The starting design was an antibody Fv modelled against an archaeal ArsR family transcriptional regulator, with loops from both the heavy and light chains resting on the target.

Target sequence: MAKTLTEPDAERFVIELLRMRGPMTTREIEEIAQKEGKRCPDETVLFLTKLRSKGIIKGEISEERRGWVWSI

Starting design: VH: EVQLVQSGAEVKKPGSSVKVSCKASGYTFRAYGISWVRQAPGQGLEWMGVIALVFGITNYAQKFQGRVTITADESTSTAYMELSSLRSEDTAVYYCARDPFFEYPGPDYWGQGTLVTVSS VL: NFMLTQPHSVSESPGKTVTISCTRSSGDIRIGGVQWYQQRPGSAPTTVIYEDDKRPSGVPDRFSGSIDSSSNSASLTISGLKTEDEADYYCQSFEIKEIIYVFGGGTKLTVL

Computed backbone of the complex, before any changes:
């Protein structure tokens, strides 16, 4: 059963993941969170777009990745 | 439960416009796109365009460029498709569909369809 | 700018297995991905396969999807055919760079 992270914990999780692994899709981030028993406080894509609007992460569409790629 | 409820059937004259609405419920509206797909009688599915509000994306199939406008209103969880300069060959059932665009691009739940008949 | 080619029709007897192909003319089908839709007469389409090979809740496990990279094609396989499977089937793929969706022309499945 996945535990919903607080916003600060989810933000740290996403930042650390992107620093360690480089650019990732929403699906890849969600899959790793699920394997660790974690869940973002909202729909994963909405939480990521919130971080992007704050300037914490970047996001762009990728022709090779089937969607948006998120990065530091 | 995800639901997409479309406006009722319309009969239009050539040269006019039609605007079909699609009211979404049962999910977080802005987390998904909305695609519009039409189907002429006895024919296959034809993609018209998609809207994904979060990044301001609206894109149309080339065939409909200049005639189609797809919009959405987050406050009412409603998407709209407007097709102008109608011709008889625009007679079709028009579907809206939820689109997990940021996960996998493509419809996952479909509205019931709206028949638009264009006749002189 | 790509096409998805499906057979116009296929038929098979109840209890047997049918495979419907969907060949992408350009661009790697694994990158674009494939959904499959079932449409019964007078009804809206419904999803039977998404993300190449996954089934939505409520779709029987006798429906399966696969990708063949060497032929740049996808397949929908329906085993244990039932008369209720008689419908039109469409594949769909995506070109992310241009944000273009393409449907195949559709395949009419007849269960004899």
């Amino acid at each position: 059963m996945a535990k919903t992270l607080t916003e600060p914990d989810a933000e740290r999780f996403v930042i650390e993941l992107l620093r360690m692994r480089g650019p990732m899709t929403t699906r890849e981030i969600e899959e790793i969170a699920q394997k660790e028993g974690k869940r973002c406080p909202d729909e994963t894509v909405l939480f990521l777009t919130k971080l992007r609007s704050k300037g914490i992460i970047k996001g762009e569409i990728s022709e090779e990745r089937r969607g948006w790629v998120w990065s530091i | 439960e995800v639901q997409l409820v479309q406006s009722g059937a319309e009969v239009k004259k050539p040269g006019s416009s039609v605007k079909v609405s699609c009211k979404a419920s049962g999910y977080t509206f802005r987390a998904y796109g909305i695609s519009w797909v039409r189907q002429a009688p006895g024919q296959g599915l034809e993609w018209m365009g998609v809207i994904a509000l979060v990044f301001g994306i609206t894109n149309y199939a080339q065939k409909f460029q200049g005639r189609v406008t797809i919009t959405a209103d987050e406050s009412t969880s409603t998407a709209y498709m407007e097709l102008s300069s109608l011709r008889s060959e625009d007679t079709a059932v028009y579907y809206c569909a939820r689109d997990p665009f940021f996960e996998y691009p493509g419809p996952d739940y479909w509205g019931q369809g709206t028949l638009v008949t264009v006749s002189s | 700018n790509f096409m998805l080619t499906q057979p116009h029709s296929v038929s098979e007897s109840p209890g047997k297995t049918v495979t419907i192909s969907c060949t992408r003319s350009s661009g790697d089908i694994r990158i674009g991905g494939v959904q499959w839709y079932q449409q019964r007469p007078g009804s809206a389409p419904t999803t039977v396969i998404y993300e190449d090979d996954k089934r939505p809740s409520g779709v029987p496990d006798r429906f399966s999807g696969s990708i063949d990279s060497s032929s740049n094609s996808a397949s929908l396989t329906i085993s244990g055919l039932k008369t209720e499977d008689e419908a039109d089937y469409y594949c769909q793929s995506f070109e992310i760079k241009e944000i273009i969706y393409v449907f195949g022309g559709g395949t009419k499945l007849t269960v004899l």

Binder residues are marked heavy or light, and all others belong to the target; numbering is sequential along each chain. In CDR-H1, heavy T28, R30 and A31 gathered around L46 on a target helix. In CDR-H2, heavy V54 met T49, heavy F55 lay against T49, R52, W68 and W70, and heavy I57 touched W68. From CDR-H3, heavy F102 reached V45 and W68, while heavy E103 rested on T26, near the similarly charged E30.

The light chain made more polar contacts. Light E51 and D52 formed salt bridges with target R27 and R66, respectively, light K54 lay near R27, and the backbone of light R30 hydrogen-bonded to R66. In CDR-L3, light I96, K97 and I99 covered target I61, E63 and R66, with the lysine pairing with E63. All complexes were predicted, and effects on binding were computed from their interfaces rather than measured. Each trial was compared with the reference, the best design up to that point.

Trial 1 introduced heavy F102R, which left predicted binding about the same. The phenylalanine had lain against V45 and W68, whereas the arginine kept only V45. Nearby, heavy V54 gained V45 and L46, and heavy F55 lost R52. These shifts may have offset one another, and the starting design remained the reference.

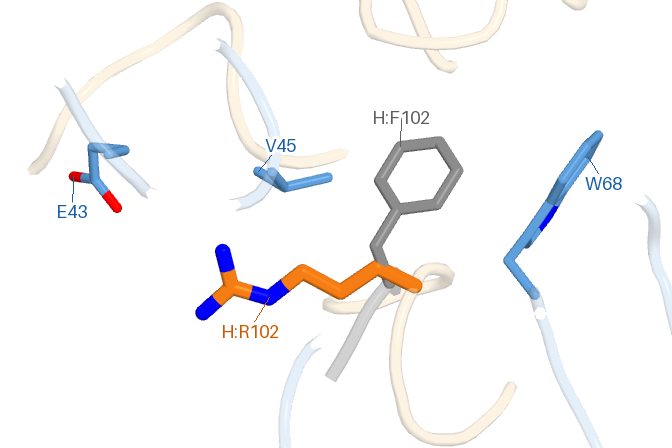
Heavy F102R with target E43, V45 and W68, showing the old side chain in gray, the new one in orange and target residues in blue. Here and below, any dashes link polar atoms that lie close in one sampled model; the text counts only contacts that most of the models share.

In trial 2, heavy I57L gave neither a better nor a poorer predicted binder. Isoleucine had touched W68, but its differently branched isomer found no lasting contact with the target. That contact therefore seemed to contribute little, and the mutation was not kept.

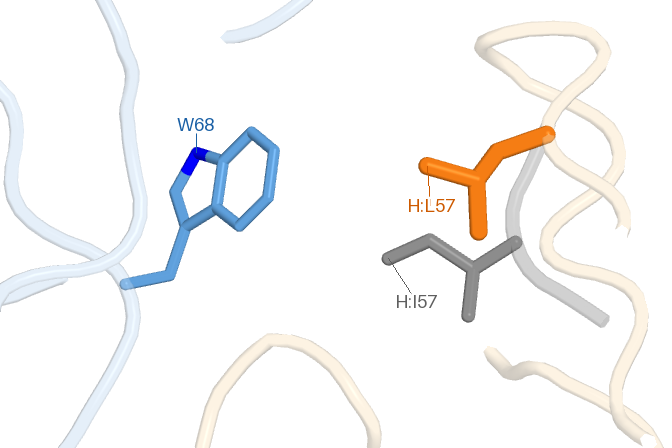
Heavy I57L with target W68.

Trial 3 combined heavy I57L with light I99W, and the prediction was again level with the reference. The leucine lost W68 as before, while the tryptophan lay against I61 just as the isoleucine had. Heavy E103 also came to rest on R27. The large indole ring was apparently accommodated without finding a new partner, and neither mutation was retained.

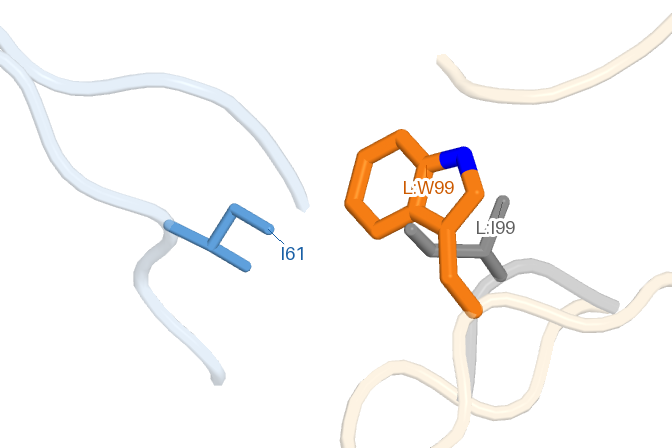
Light I99W with target I61.

Heavy A31N and light I31D, made together in trial 4, produced a poorer predicted binder. Heavy A31 had sat against L46, and light I31 had only grazed E63 and R66. Both mutations replaced a nonpolar side chain with a polar one, but the variant could not be placed reliably on the target, so its contacts offered no explanation and this trial alone could not separate the two.

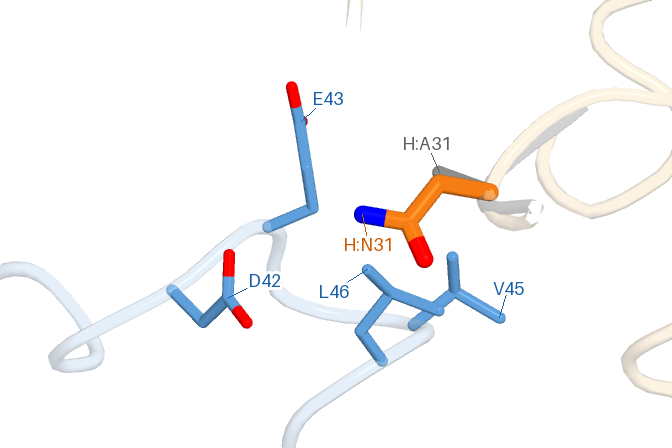
Heavy A31N, with the variant laid onto the reference pose, beside target D42, E43, V45 and L46.

Trial 5 tested light E51D and found no appreciable change in predicted binding. The glutamate in CDR-L2 had paired with R27, and the shorter aspartate paired with both R27 and R66. Either acid thus appeared to suit this basic patch. The added salt bridge brought no evident advantage, and the reference stood.

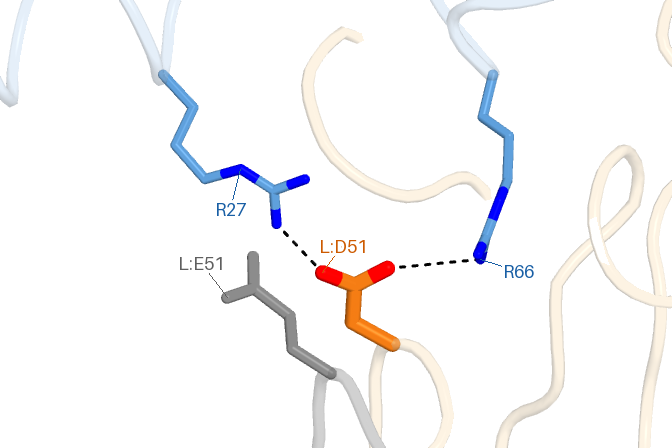
Light E51D with target R27 and R66.

With heavy F55R and heavy E103Q, trial 6 yielded a poorer predicted binder. The first mutation put a charge in place of a ring that had lain among T49, R52, W68 and W70; the second neutralized an acid close to E30. No dependable pose emerged for the variant. An arginine beside R52 and the tryptophans was a plausible cause, but neither mutation was tested alone.

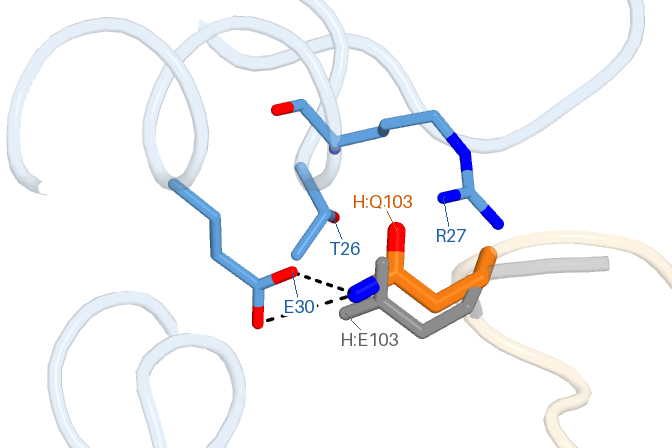
Heavy E103Q with target T26, R27 and E30.

Trial 7 made heavy A31N by itself, and the variant was a poorer predicted binder. Its position on the target was again uncertain, showing that this mutation could unsettle the model without light I31D. The small methyl group of alanine presumably fitted against L46 in a way that the larger, polar amide could not.

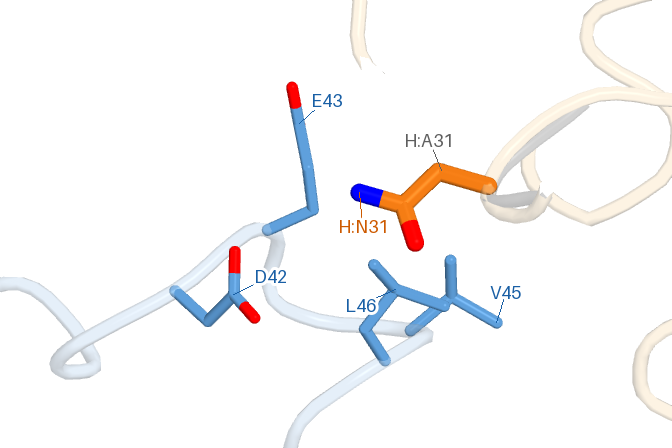
Heavy A31N near target D42, E43, V45 and L46, with the single variant superimposed on the reference pose.

Trial 8 paired heavy T28R with heavy F101N and gave a better predicted binder. The threonine had contacted only L46; the arginine kept that contact, extended along E43 and formed a salt bridge with D42. Its long aliphatic stem and charged tip seemed well matched to a leucine bordered by an acidic loop. Heavy position 101 stayed marginal, brushing I61 and W68 as phenylalanine and V45 and W68 as asparagine. Meanwhile, heavy V54 gained V45 and L46, and heavy F55 exchanged R52 for V45. The contacts pointed to the arginine, although this trial did not isolate it. Both mutations were carried into the new reference.

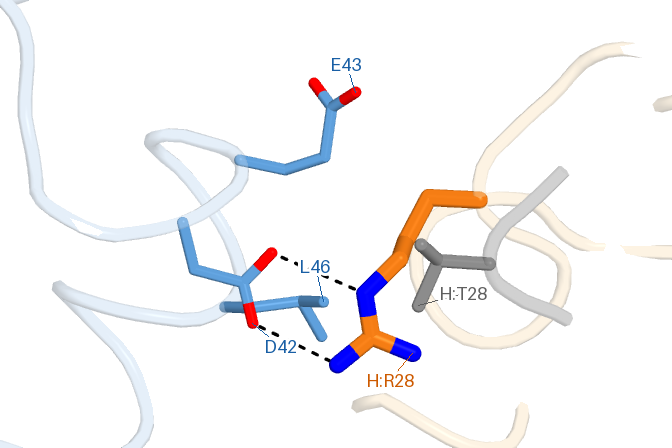
Heavy T28R with target D42, E43 and L46.

Heavy F55Y, in trial 9, was about as good a predicted binder as this reference. Tyrosine met the same residues as phenylalanine, namely V45, T49, W68 and W70. The shared aromatic ring probably supplied what the site needed, with the hydroxyl merely tolerated, and phenylalanine was retained.

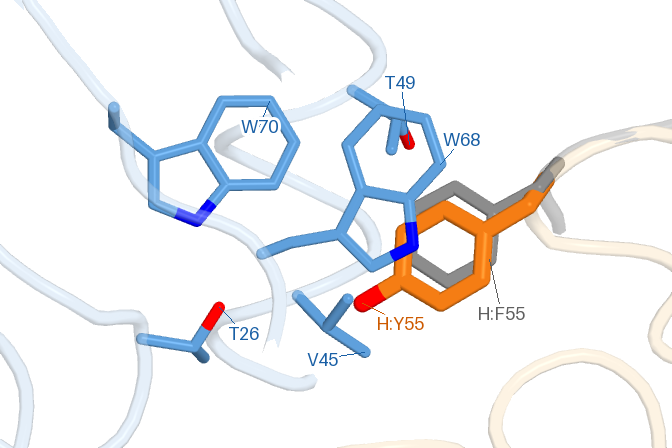
Heavy F55Y with target T26, V45, T49, W68 and W70.

In trial 10, heavy R28N and light I31N resulted in a poorer predicted binder. Heavy N28 still touched E43 but had neither the salt bridge to D42 nor the contact with L46, and heavy V54 lost V45. Light position 31 contacted E63 both before and after. The visible losses thus lay on the heavy chain, suggesting that a short neutral amide could not stand in for arginine, though a cost from light I31N was not excluded.

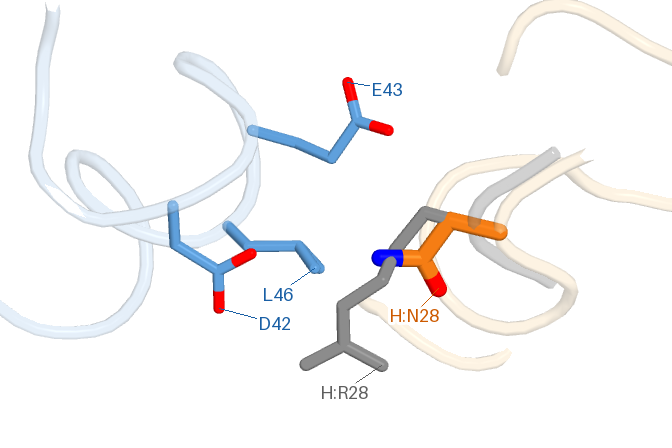
Heavy R28N with target D42, E43 and L46.

Trial 11 introduced heavy F102P, which made the design a poorer predicted binder. In the reference, heavy F102 leaned on W68 and shared a main-chain hydrogen bond with G67, in a target strand. Proline preserved the W68 contact but lost the bond, while heavy E103 moved against G67. Proline lacks an amide hydrogen and restricts the backbone, which may explain why it was costly where arginine had earlier been tolerated.

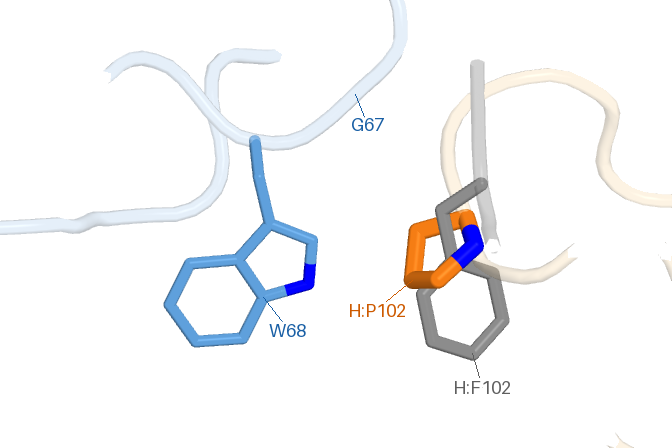
Heavy F102P with target G67 and W68.

The reversion heavy R28T in trial 12 led to a poorer predicted binder. Threonine touched E43 and hydrogen-bonded to it, but reached neither D42 nor L46. Because heavy N101 was still present, this comparison isolated the benefit of the arginine. A hydrogen bond to the acidic loop was apparently no substitute for its charge and reach.

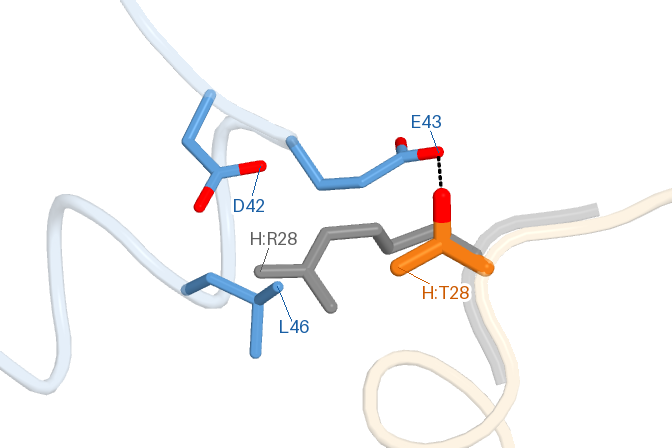
Heavy R28T with target D42, E43 and L46.

Trial 13 combined heavy A31V and heavy V54L, and the result was a poorer predicted binder. Alanine had contacted E43 and L46, but valine kept only E43, and the nearby heavy R28 no longer lay along E43. Heavy L54 met V45, L46 and T49, as its predecessor had. The losses were in CDR-H1, consistent with crowding by a branched side chain at heavy position 31, although the two effects were not separated.

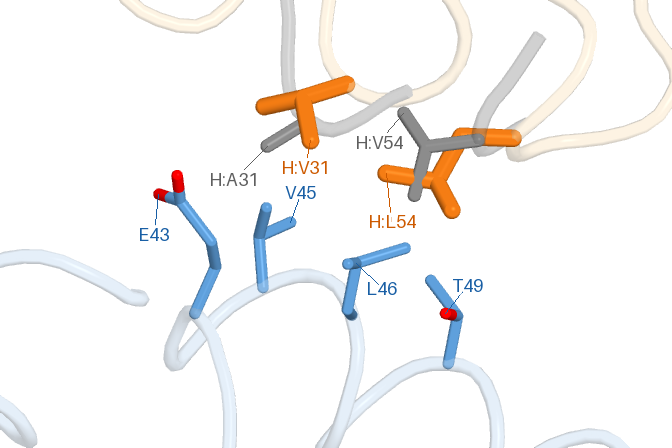
Heavy V54L and heavy A31V with target E43, V45, L46 and T49.

Heavy V54I and light K97L together gave a far poorer predicted binder in trial 14. The isoleucine kept V45, L46 and T49, and the leucine still touched E63, but heavy F55 lost T49. Extra bulk at heavy position 54 may have displaced the adjacent ring, and removing a positive charge beside E63 may have added to the cost. These modest contact changes did not fully explain so large a decline.

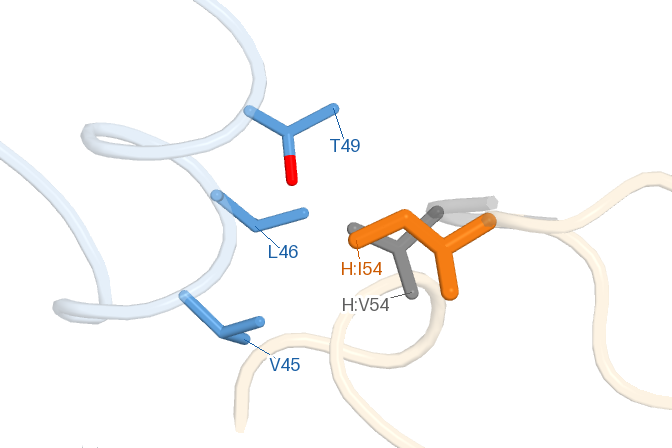
Heavy V54I with target V45, L46 and T49.

In trial 15, light I31L and light E51D produced a better predicted binder. Where isoleucine in CDR-L1 had touched E63, leucine reached both E63 and E64 in the same target loop. The acid at light position 51 switched its salt bridge from R27 to R66. Elsewhere, heavy V54 lost V45, and light K97 no longer rested on E63. Since light E51D alone had made little difference, the wider reach of the leucine was a possible source of the gain, but that earlier test had used a different reference and the two may have acted together. Both were kept, and this variant became the reference.

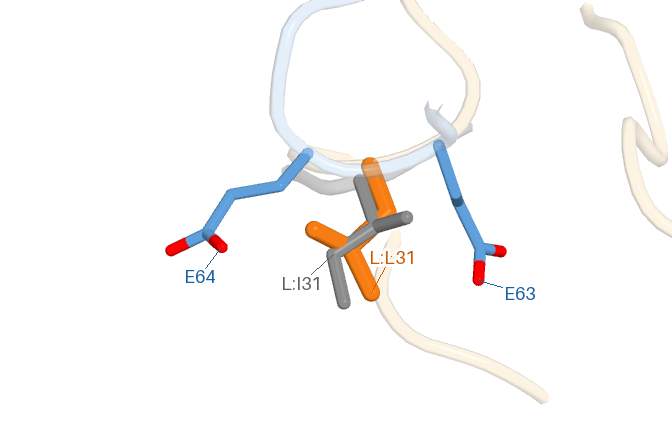
Light I31L with target E63 and E64.

Trial 16 applied heavy A31N to the updated reference and yielded a far poorer predicted binder. This time the contacts could be read: asparagine touched E43 and L46, as alanine had, but heavy R28 lost its packing against both. A new salt bridge between heavy E103 and R27 did not compensate. Together with the earlier asparagine and valine variants, this suggested that there was little room for anything larger than alanine at this spot on the helix.

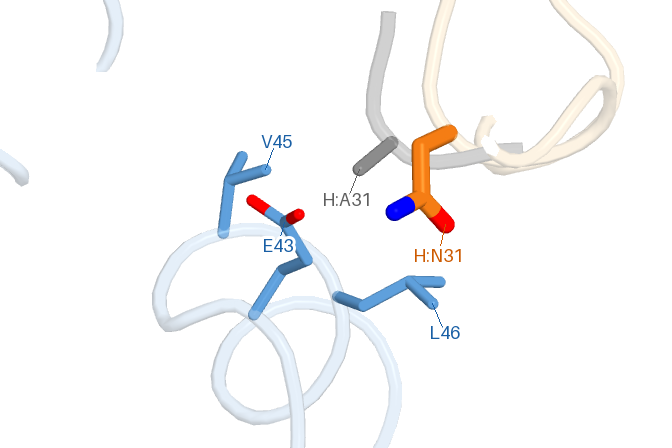
Heavy A31N with target E43, V45 and L46.

Light I96R, in trial 17, made a better predicted binder and was adopted. The isoleucine had lain against I61, S62 and E63; the arginine lay against I61, E63 and R66 and hydrogen-bonded to the R66 backbone. Heavy E103 also gained a hydrogen bond to the W68 backbone, light D51 added a salt bridge with R27, and the backbone of light K97 bonded to E63. These polar contacts presumably outweighed the closeness of the new positive charge to R66, which the surrounding acids may have softened.

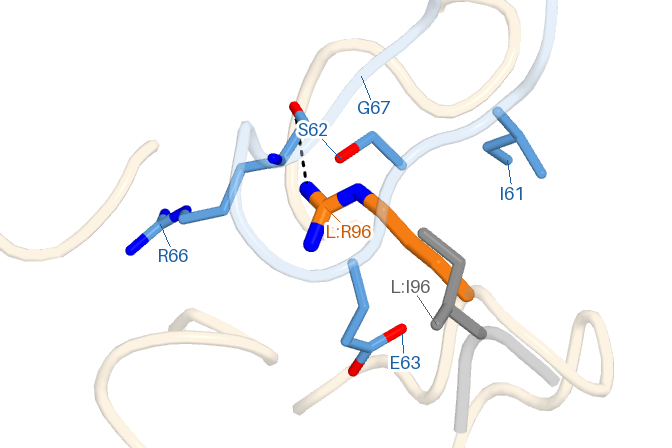
Light I96R with target I61, S62, E63, R66 and G67.

The design from trial 17 was the best overall. It carried heavy T28R and F101N together with light I31L, E51D and I96R, and was a far better predicted binder than the starting design, with a confidently modelled interface.

Final design: VH: EVQLVQSGAEVKKPGSSVKVSCKASGYRFRAYGISWVRQAPGQGLEWMGVIALVFGITNYAQKFQGRVTITADESTSTAYMELSSLRSEDTAVYYCARDPNFEYPGPDYWGQGTLVTVSS VL: NFMLTQPHSVSESPGKTVTISCTRSSGDIRLGGVQWYQQRPGSAPTTVIYDDDKRPSGVPDRFSGSIDSSSNSASLTISGLKTEDEADYYCQSFERKEIIYVFGGGTKLTVL

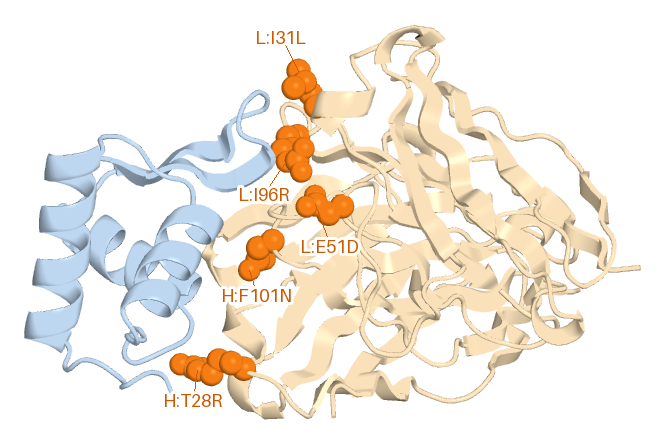
The whole final complex, with the target in pale blue, the binder in pale orange and the side chains that differ from the start as orange spheres.

Taken together, the predictions favored a closely fitted nonpolar center flanked by charged contacts. At the target helix and its acidic loop, they preferred a long, positive side chain at heavy position 28, spanning D42, E43 and L46, and a small alanine at heavy position 31. Valine at heavy position 54 covered L46 and T49, and either phenylalanine or tyrosine at heavy position 55 suited the surface formed by V45, T49, W68 and W70. On the light chain, the favored arrangement placed acids at positions 51 and 52 opposite target R27 and R66, a leucine at light position 31 near the E63 loop, and an arginine at light position 96 that could bond to the R66 backbone.

The predictions disfavored short neutral residues at heavy position 28, asparagine at heavy position 31 and proline at heavy position 102. Added bulk at heavy positions 31 and 54, arginine at heavy position 55, polar residues at light position 31 and loss of the lysine at light position 97 also warranted caution, although much of that evidence came from paired mutations. Heavy position 57 and light position 99 tolerated the replacements tried but offered no predicted gain.